A helical surface that mixes greasy side chains with charged ones poses a double problem: a binder must cover the hydrocarbon while giving any polar group it buries a partner in place of water. The DUF465 domain-containing protein from Microvirga presented such a site to an antibody Fv.

Target sequence: MADGKPYSARSAQPVTQPRMYSPELQPLLQTLLGTLADIDFEHERERDNINCRAMDMNLKIRLLEKLKQHHHQRREPYLQQLAILQERIRQFSQ

Starting Fv: VH: EVQLVESGGGVVQPGRSLRLSCAASGFTLSDSYTHWVRQAPGRGLEWVAVISRGDGRTHYVDSVKGRFTISRDNSKNTLYLQMNSLRAEDTAVYFCASNGGSNSVYAAYWGQGTLVTVSS VL: DIQMTQSPSSLSASVGDRVTITCRASQSVTYLLNWYQQKPGKAPNLLIFAVSFLQSGVPSRFSGSGSGTEFTLTISSLQPEDFAAYYCLQYSGYPATFGQGTRLEIK

A model of the two together, with the target as the first chain:
Amino acid sequence: MADGKPYSARSAQPVTQPRMYSPELQPLLQTLLGTLADIDFEHERERDNINCRAMDMNLKIRLLEKLKQHHHQRREPYLQQLAILQERIRQFSQ
Amino acid sequence: EVQLVESGGGVVQPGRSLRLSCAASGFTLSDSYTHWVRQAPGRGLEWVAVISRGDGRTHYVDSVKGRFTISRDNSKNTLYLQMNSLRAEDTAVYFCASNGGSNSVYAAYWGQGTLVTVSS
Amino acid sequence: DIQMTQSPSSLSASVGDRVTITCRASQSVTYLLNWYQQKPGKAPNLLIFAVSFLQSGVPSRFSGSGSGTEFTLTISSLQPEDFAAYYCLQYSGYPATFGQGTRLEIK
């Protein structure tokens, strides 16, 4: 990953000044949050569609379980990226 | 500069209708998640509704479902809240909030609010 | 719906104190939680997004932590301008929900 700034924070900033994360990471964080919001809206729409249909209750339960599994799988890579970024900030602040 | 400016608040009787507007500048609403959040006098914040970026999918808090409609006019870059069958418990300051663009965080930018009073 | 419960509902503290405000969720809220500050007569200001990320322009004395169902906002050294109400917001599930708020008074 290339960022637009050299890693010179320790030469350009006071030793005691805390840093949370690189400014270049903010677009990534915002993109991750936006993508998760899109996934969650689509999930809610699909769940509402299933709940509103007249169908056999056993089939409905099965479809809702598959939808729940699909939603989990779609979110997981983005939640993992958020966790990685939070860990980087935690390690950076130590 | 990102700005959100609410308007359309006022005093109305129960059962009547009111439409709130939120004019956005410095970003495009169709690229953004945009919300209505309300605060009754002396009370906490309550999320009311959201419209998604792109195709404009919506969600509402249960207490307003069927009565309120969130929408936006992309040509005017303006968010709306159509409030029908108003009740006394809808009395609040209504805020417009947004992530402010396609790469912004959830509900980062807020307007000043517009007061809606529902009284007989 | 996911209910958010904040504690304490109110507190008084002195300048320089370390203050901790907690939100508990009725269901898991992984990373999709924000903290807001609201001063009287003003709109809320975003402090912390996605649990622990400090919003631009927010002083470094503010920090957030937590996972799952329990989340904490910490002010490491309280300043006079920190007199305000504080709210958490979960957006992991719809409807999005705020905690009931914490009113912080400075002695």

All structures and outcomes here were computed, not measured. Numbering is sequential along each chain. Binder residues are marked heavy or light, and all others belong to the target.

At the start, the heavy chain gathered around target F41 and D38, while the light chain covered a leucine-rich patch including L29, L33, L79 and L82. Each trial mutated the best design so far, called the parent.

In trial 1, the sequence containing heavy Y33→W + heavy S104→D was predicted to bind more loosely. Heavy Y33 had rested against A37 and F41 and hydrogen-bonded to D38, whereas heavy S104 only grazed Q30. Tryptophan is larger and lacks the hydroxyl, but the variant could not be placed reliably, so the cause remained uncertain.

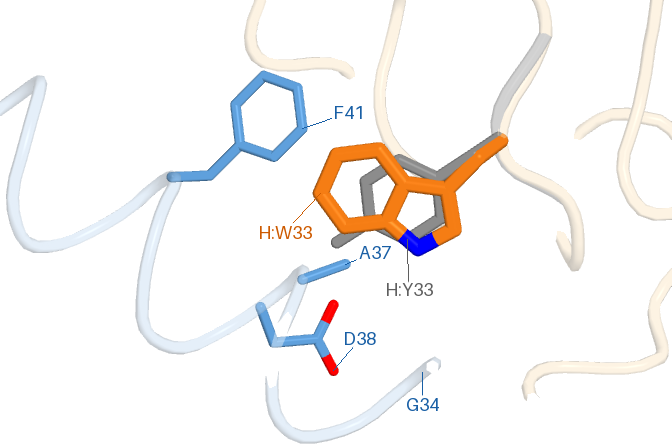
Heavy Y33→W is overlaid on the parent's pose, with the old side chain gray, the new one orange and target G34, A37, D38 and F41 blue. These views use one predicted model apiece and draw its polar contacts as dashes; the discussion ignores those that don't recur across predictions.

Carrying heavy N103→Q + light F53→M, the binder of trial 2 was predicted to be about as strong as the parent, which was retained. The longer amide preserved the hydrogen bond to T31. Methionine kept the ring's contacts with L29, Q86 and I89 but not L85, and heavy R53 stopped packing against G34. Similar chemistry apparently sufficed.

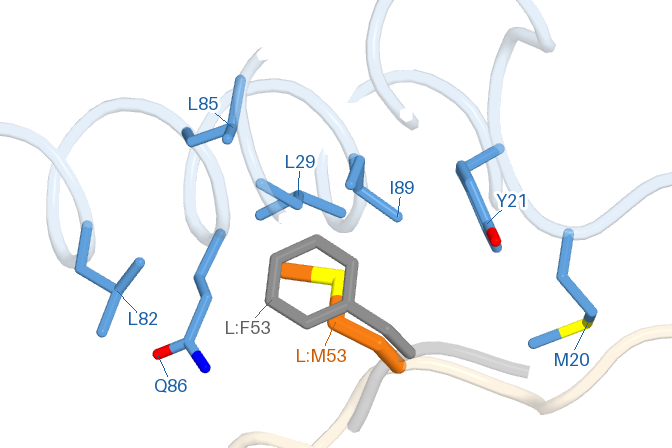
Light F53→M is shown with target L29, L85, Q86 and I89.

Predicted affinity after heavy R53→Q + heavy N103→F, in trial 3, was greatly reduced. Heavy R53 had formed a salt bridge with D38 and a hydrogen bond to the G34 backbone, and heavy N103 had bonded to T31. No dependable structure emerged, but glutamine lacks the charge and phenylalanine the polar group, so either loss could have mattered.

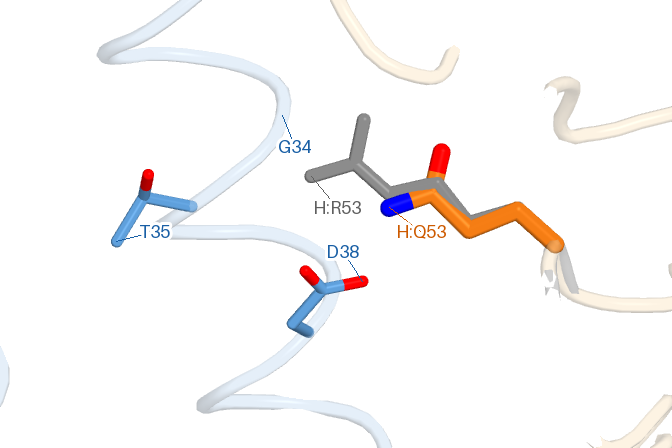
Heavy R53→Q is overlaid on the parent's pose beside target G34, T35 and D38.

Against the parent, trial 4's heavy S52→G + heavy N103→D + heavy V105→Q + light Y94→S variant ranked lower for predicted binding. Heavy S52 and light Y94 had both contacted F41, and heavy V105 had met L33. The new arrangement was uncertain, though shrinking two neighbours of F41 and offering leucine a polar partner may have weakened the packing.

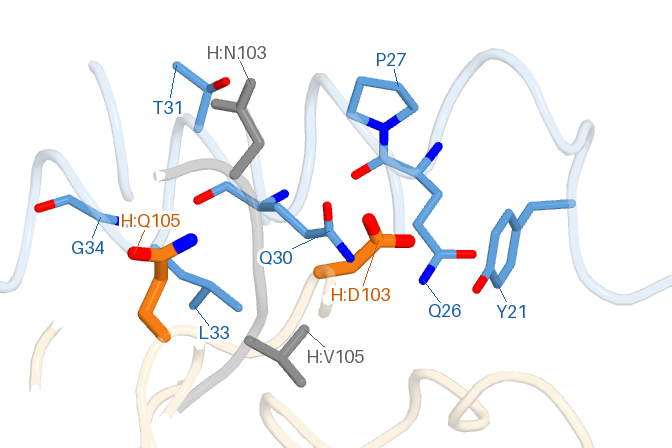
Heavy N103→D + heavy V105→Q are overlaid on the parent's pose near target Q30, T31 and L33.

In trial 5, the sequence containing heavy N103→D + light Y31→F was predicted to bind far more loosely. Light Y31 had lain against L79, L82, A83 and Q86, contacts that phenylalanine could in principle retain. Aspartate added a charge where an amide had bonded to T31. Without a trustworthy model, the contacts did not explain so large a fall.

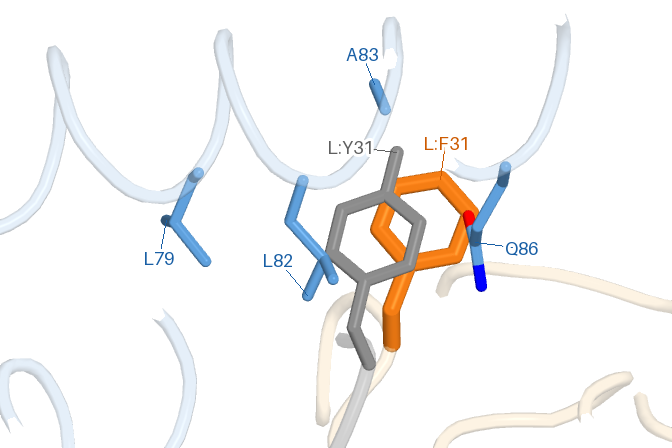
Light Y31→F is shown with target L79, L82, A83 and Q86.

Carrying heavy S52→N + heavy S102→G + heavy N103→G + heavy S104→G, the binder of trial 6 was predicted to be stronger and became the parent. Heavy N52 still met F41. In the third heavy loop, the bond to T31 disappeared, and the glycines at most brushed Q30, L33 and G34. Their freer backbone may have eased the fit, although no mutation was tested alone.

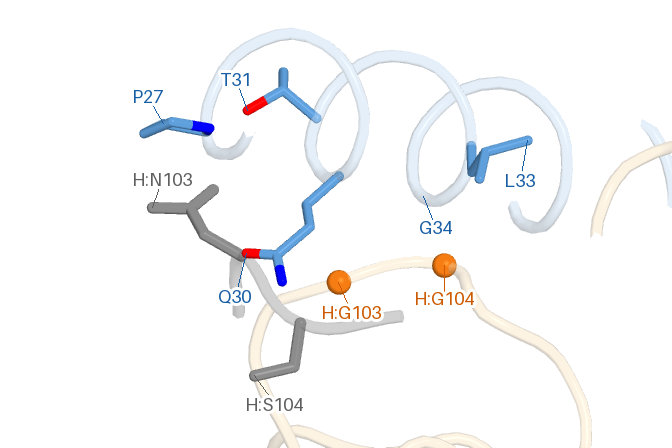
Heavy N103→G + heavy S104→G are shown with target Q30, T31, L33 and G34.

Computed affinity after light L32→V + light Y94→I, in trial 7, was reduced. Isoleucine kept the tyrosine's contact with E44 but lost F41, and valine gave up faint contacts with L33, D40 and R75. Light Y31 traded Q86 for L33 and L36, while heavy R57 gained a salt bridge with D48. The lost aromatic packing may have outweighed these gains.

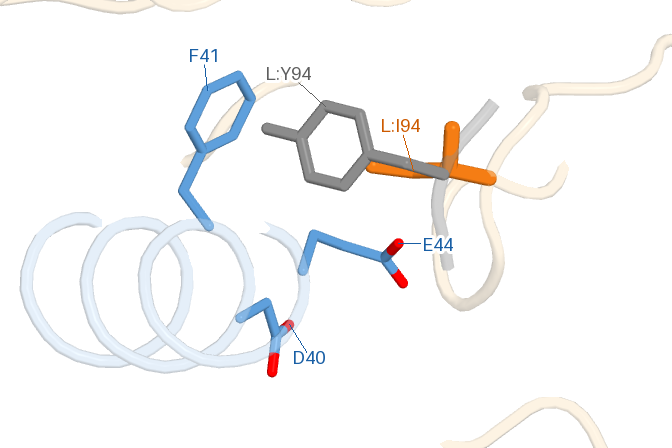
Light Y94→I is shown with target D40, F41 and E44.

Compared with the parent, trial 8's heavy R53→Y + heavy D55→E + light T30→D + light Y94→H variant ranked far lower for predicted binding. Heavy D55 had made no lasting contact, but the other mutations replaced partners of D38, R75 and F41. With no reliable placement, removal of the salt bridge to D38 was only one plausible cause.

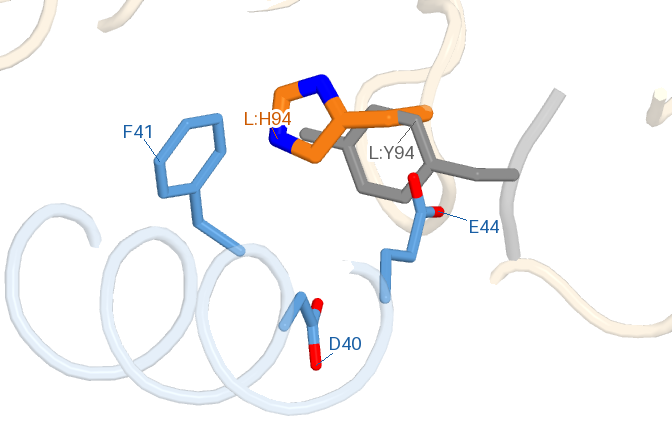
Light Y94→H is shown with target D40, F41 and E44.

In trial 9, the sequence containing heavy Y33→L + heavy H59→R was predicted to bind much more loosely. Both original rings had pressed against F41, and the histidine also met E44. The variant's position was unresolved, but leucine could not replace the tyrosine's bond to D38, and removing both rings probably left F41 less well covered.

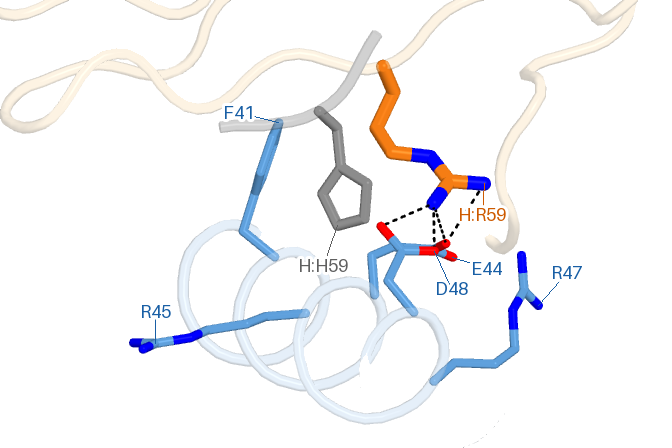
Heavy H59→R is shown with target F41, E44, R45 and D48.

Carrying light Y31→F + light Y94→N, the binder of trial 10 was predicted to be far weaker than the parent. It yielded no credible complex. Asparagine offered less surface than the ring that had covered F41 and E44. Light Y31→F had now accompanied two large losses, which cast suspicion on the missing hydroxyl without isolating it.

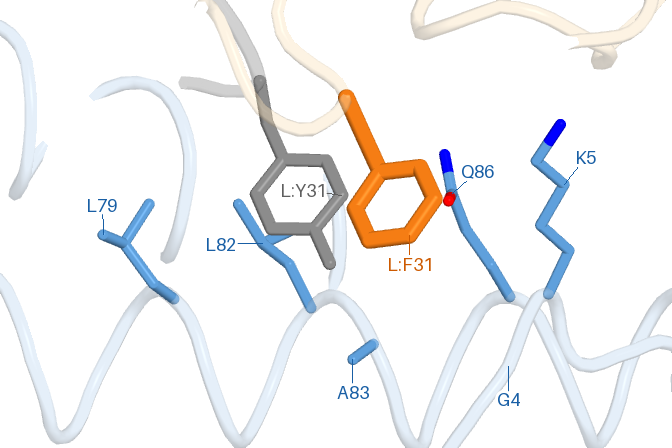
Light Y31→F is shown with target L79, L82, A83 and Q86.

Predicted affinity after heavy R53→Y + heavy D55→N + light T30→S + light Y94→F, in trial 11, was reduced. Heavy Y53 hydrogen-bonded to D38 but lost the salt bridge and the hold on G34. Light S30 kept L79 but did not bond to R75, and light S52 lost its bond to Q86. Since light F94 still covered F41 and E44, the polar losses seemed the likelier cause.

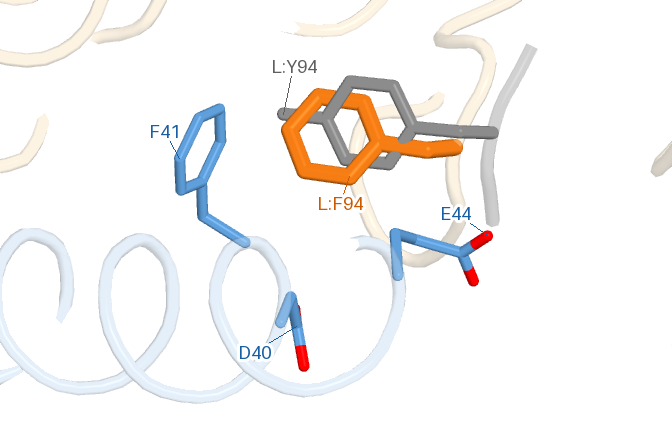
Light Y94→F is shown with target D40, F41 and E44.

Benchmarked against the parent, trial 12's heavy G104→I + light F53→M variant ranked lower for computed binding. Isoleucine only skimmed L33, and light S52 again lost its bond to Q86. Methionine had seemed tolerable in trial 2, but in this parent light F53 also reached Y21 and L82, which methionine missed. Those losses, or bulk in the glycine loop, may have been responsible.

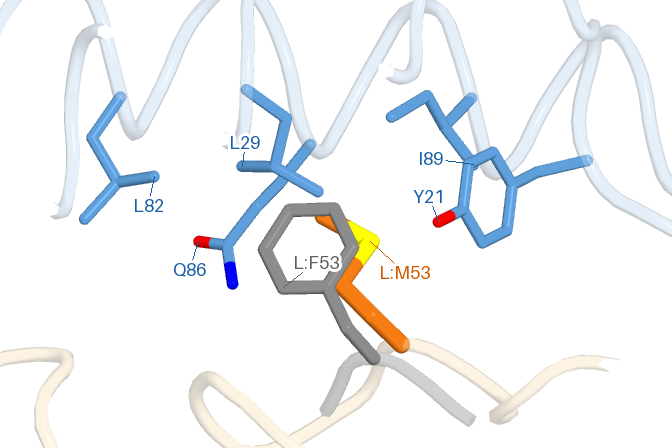
Light F53→M is shown with target Y21, L29, L82, Q86 and I89.

In trial 13, the sequence containing heavy Y33→E + light S92→R was predicted to bind far more loosely. Glutamate replaced the ring beside F41 and acidic D38, while arginine replaced a small residue near D40 and R75. Both could have brought like charges together, although no reliable structure was available to confirm it.

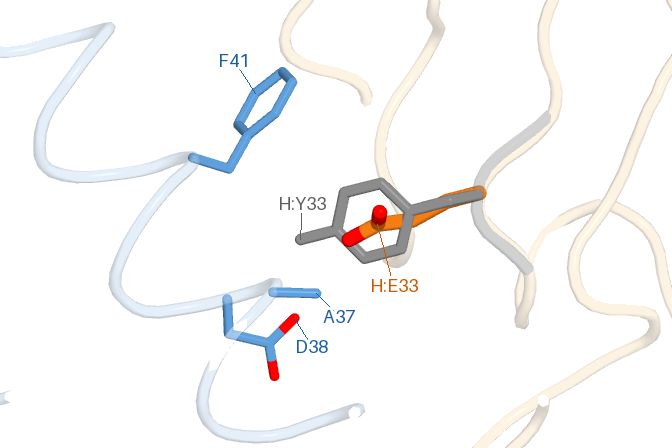
Heavy Y33→E is overlaid on the parent's pose beside target A37, D38 and F41.

Carrying heavy V105→I + light L32→S, the binder of trial 14 was predicted to be stronger and became the parent. Isoleucine brushed Q30 as well as L33, while serine gave up the leucine's faint contacts. Light Y31 exchanged Q86 for L33 and L36, perhaps using the vacated space, and light F53 lost Y21. The same exchange had accompanied a loss in trial 7, so it did not guarantee a gain.

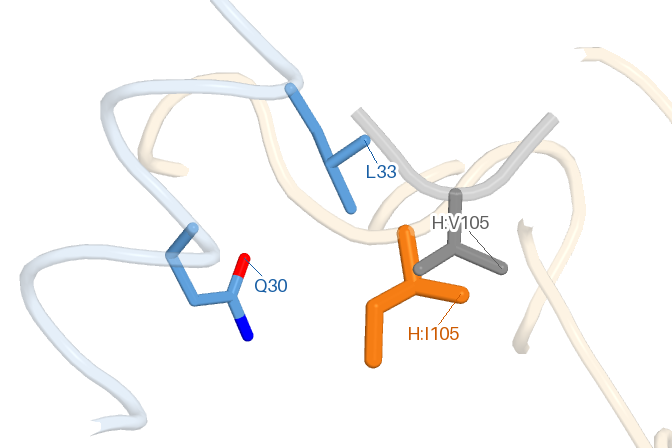
Heavy V105→I is shown with target Q30 and L33.

Modelled affinity after heavy R57→Y + heavy G103→D + heavy G104→D + light Y94→R, in trial 15, was reduced. Heavy Y57 bonded to D48 but lost the arginine's contact with F41. New salt bridges joined light R94 to E44 and heavy D55 to R45. The aspartates, however, lay against Q30 and L33, where the cost of shedding water may have exceeded those gains.

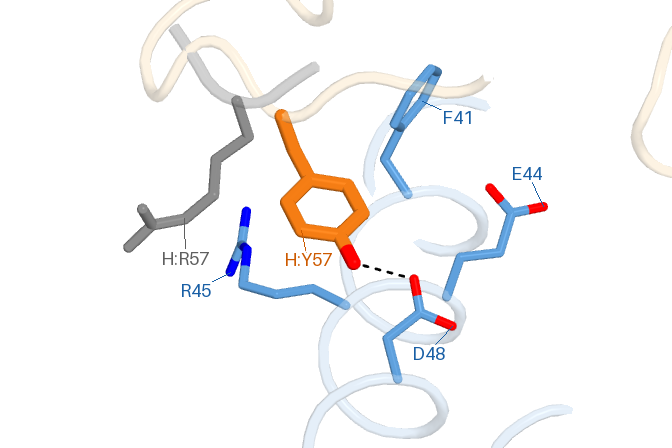
Heavy R57→Y is shown with target F41, E44, R45 and D48.

Set against the parent, trial 16's light T30→S + light A96→G variant ranked higher for predicted binding and was carried forward. Serine kept the threonine's bond to R75, and light position 96 made no stable contact before or after. The binder shifted, heavy Y106 bonded to Q30, and heavy D55 no longer sat near the like charge of E42. The benefit was therefore probably indirect.

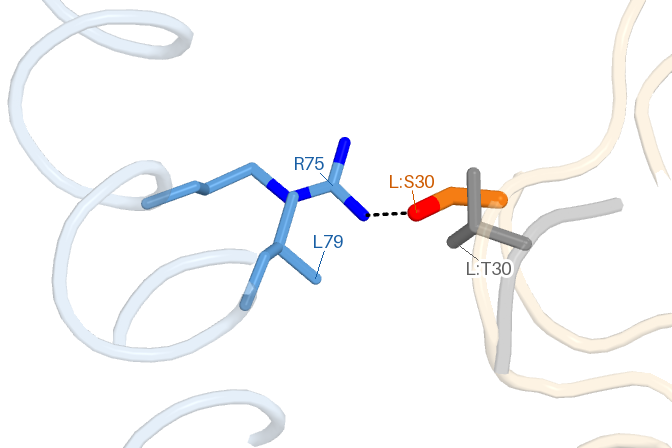
Light T30→S is shown with target R75 and L79.

In trial 17, the sequence containing heavy Y33→F + light S52→D was predicted to bind much more loosely. Phenylalanine still covered A37 and F41 but lost the hydrogen bonds to D38 and the A37 backbone, and the binder shifted. Light position 52 only grazed Q86 in either form. The hydroxyl was thus the likelier explanation, though the added charge could not be excluded.

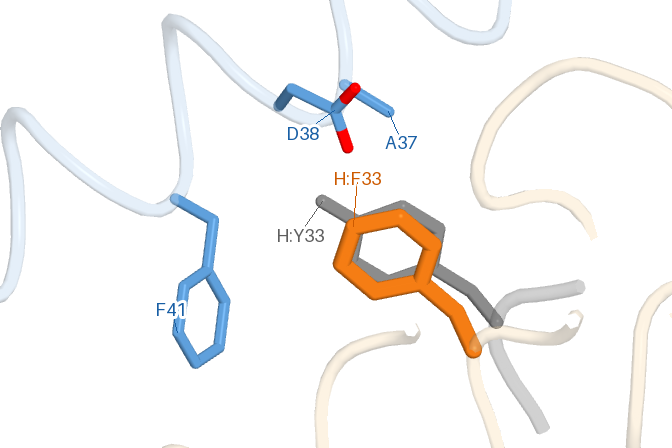
Heavy Y33→F is shown with target A37, D38 and F41.

The best design came from trial 16 and also held the mutations of trials 6 and 14. Its predicted binding ranked far above that of the start, and its interface was modelled with moderate confidence.

Final Fv: VH: EVQLVESGGGVVQPGRSLRLSCAASGFTLSDSYTHWVRQAPGRGLEWVAVINRGDGRTHYVDSVKGRFTISRDNSKNTLYLQMNSLRAEDTAVYFCASNGGGGGIYAAYWGQGTLVTVSS VL: DIQMTQSPSSLSASVGDRVTITCRASQSVSYSLNWYQQKPGKAPNLLIFAVSFLQSGVPSRFSGSGSGTEFTLTISSLQPEDFAAYYCLQYSGYPGTFGQGTRLEIK

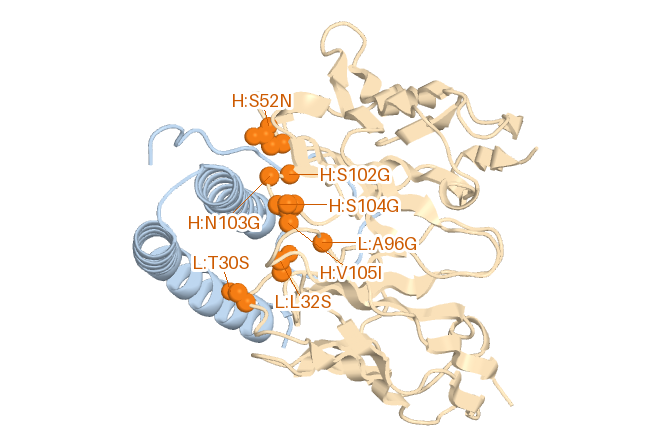
The final complex is shown with the target pale blue, the binder pale orange and the mutated side chains as orange spheres.

For this target, the predictions favored aromatic packing supported by well-placed polar groups. D38 was best served by tyrosine at heavy 33 and arginine at heavy 53. F41 was enclosed by heavy Y33, heavy N52, heavy R57 and light Y94. The leucine patch suited rings at light 31, 49 and 53, with light Y31 also bonding to D40 in the final model. Light S30 supplied a hydroxyl for R75, while heavy N99 and heavy Y106 bonded to Q30.

Around these contacts, the predictions favored glycines at heavy 102 to 104, isoleucine at heavy 105 and small residues at light 32 and 96, although each was tested only in combination. They argued against replacing heavy Y33, heavy R53, light Y31 or light Y94, even conservatively, and against placing acids at heavy 103 or 104.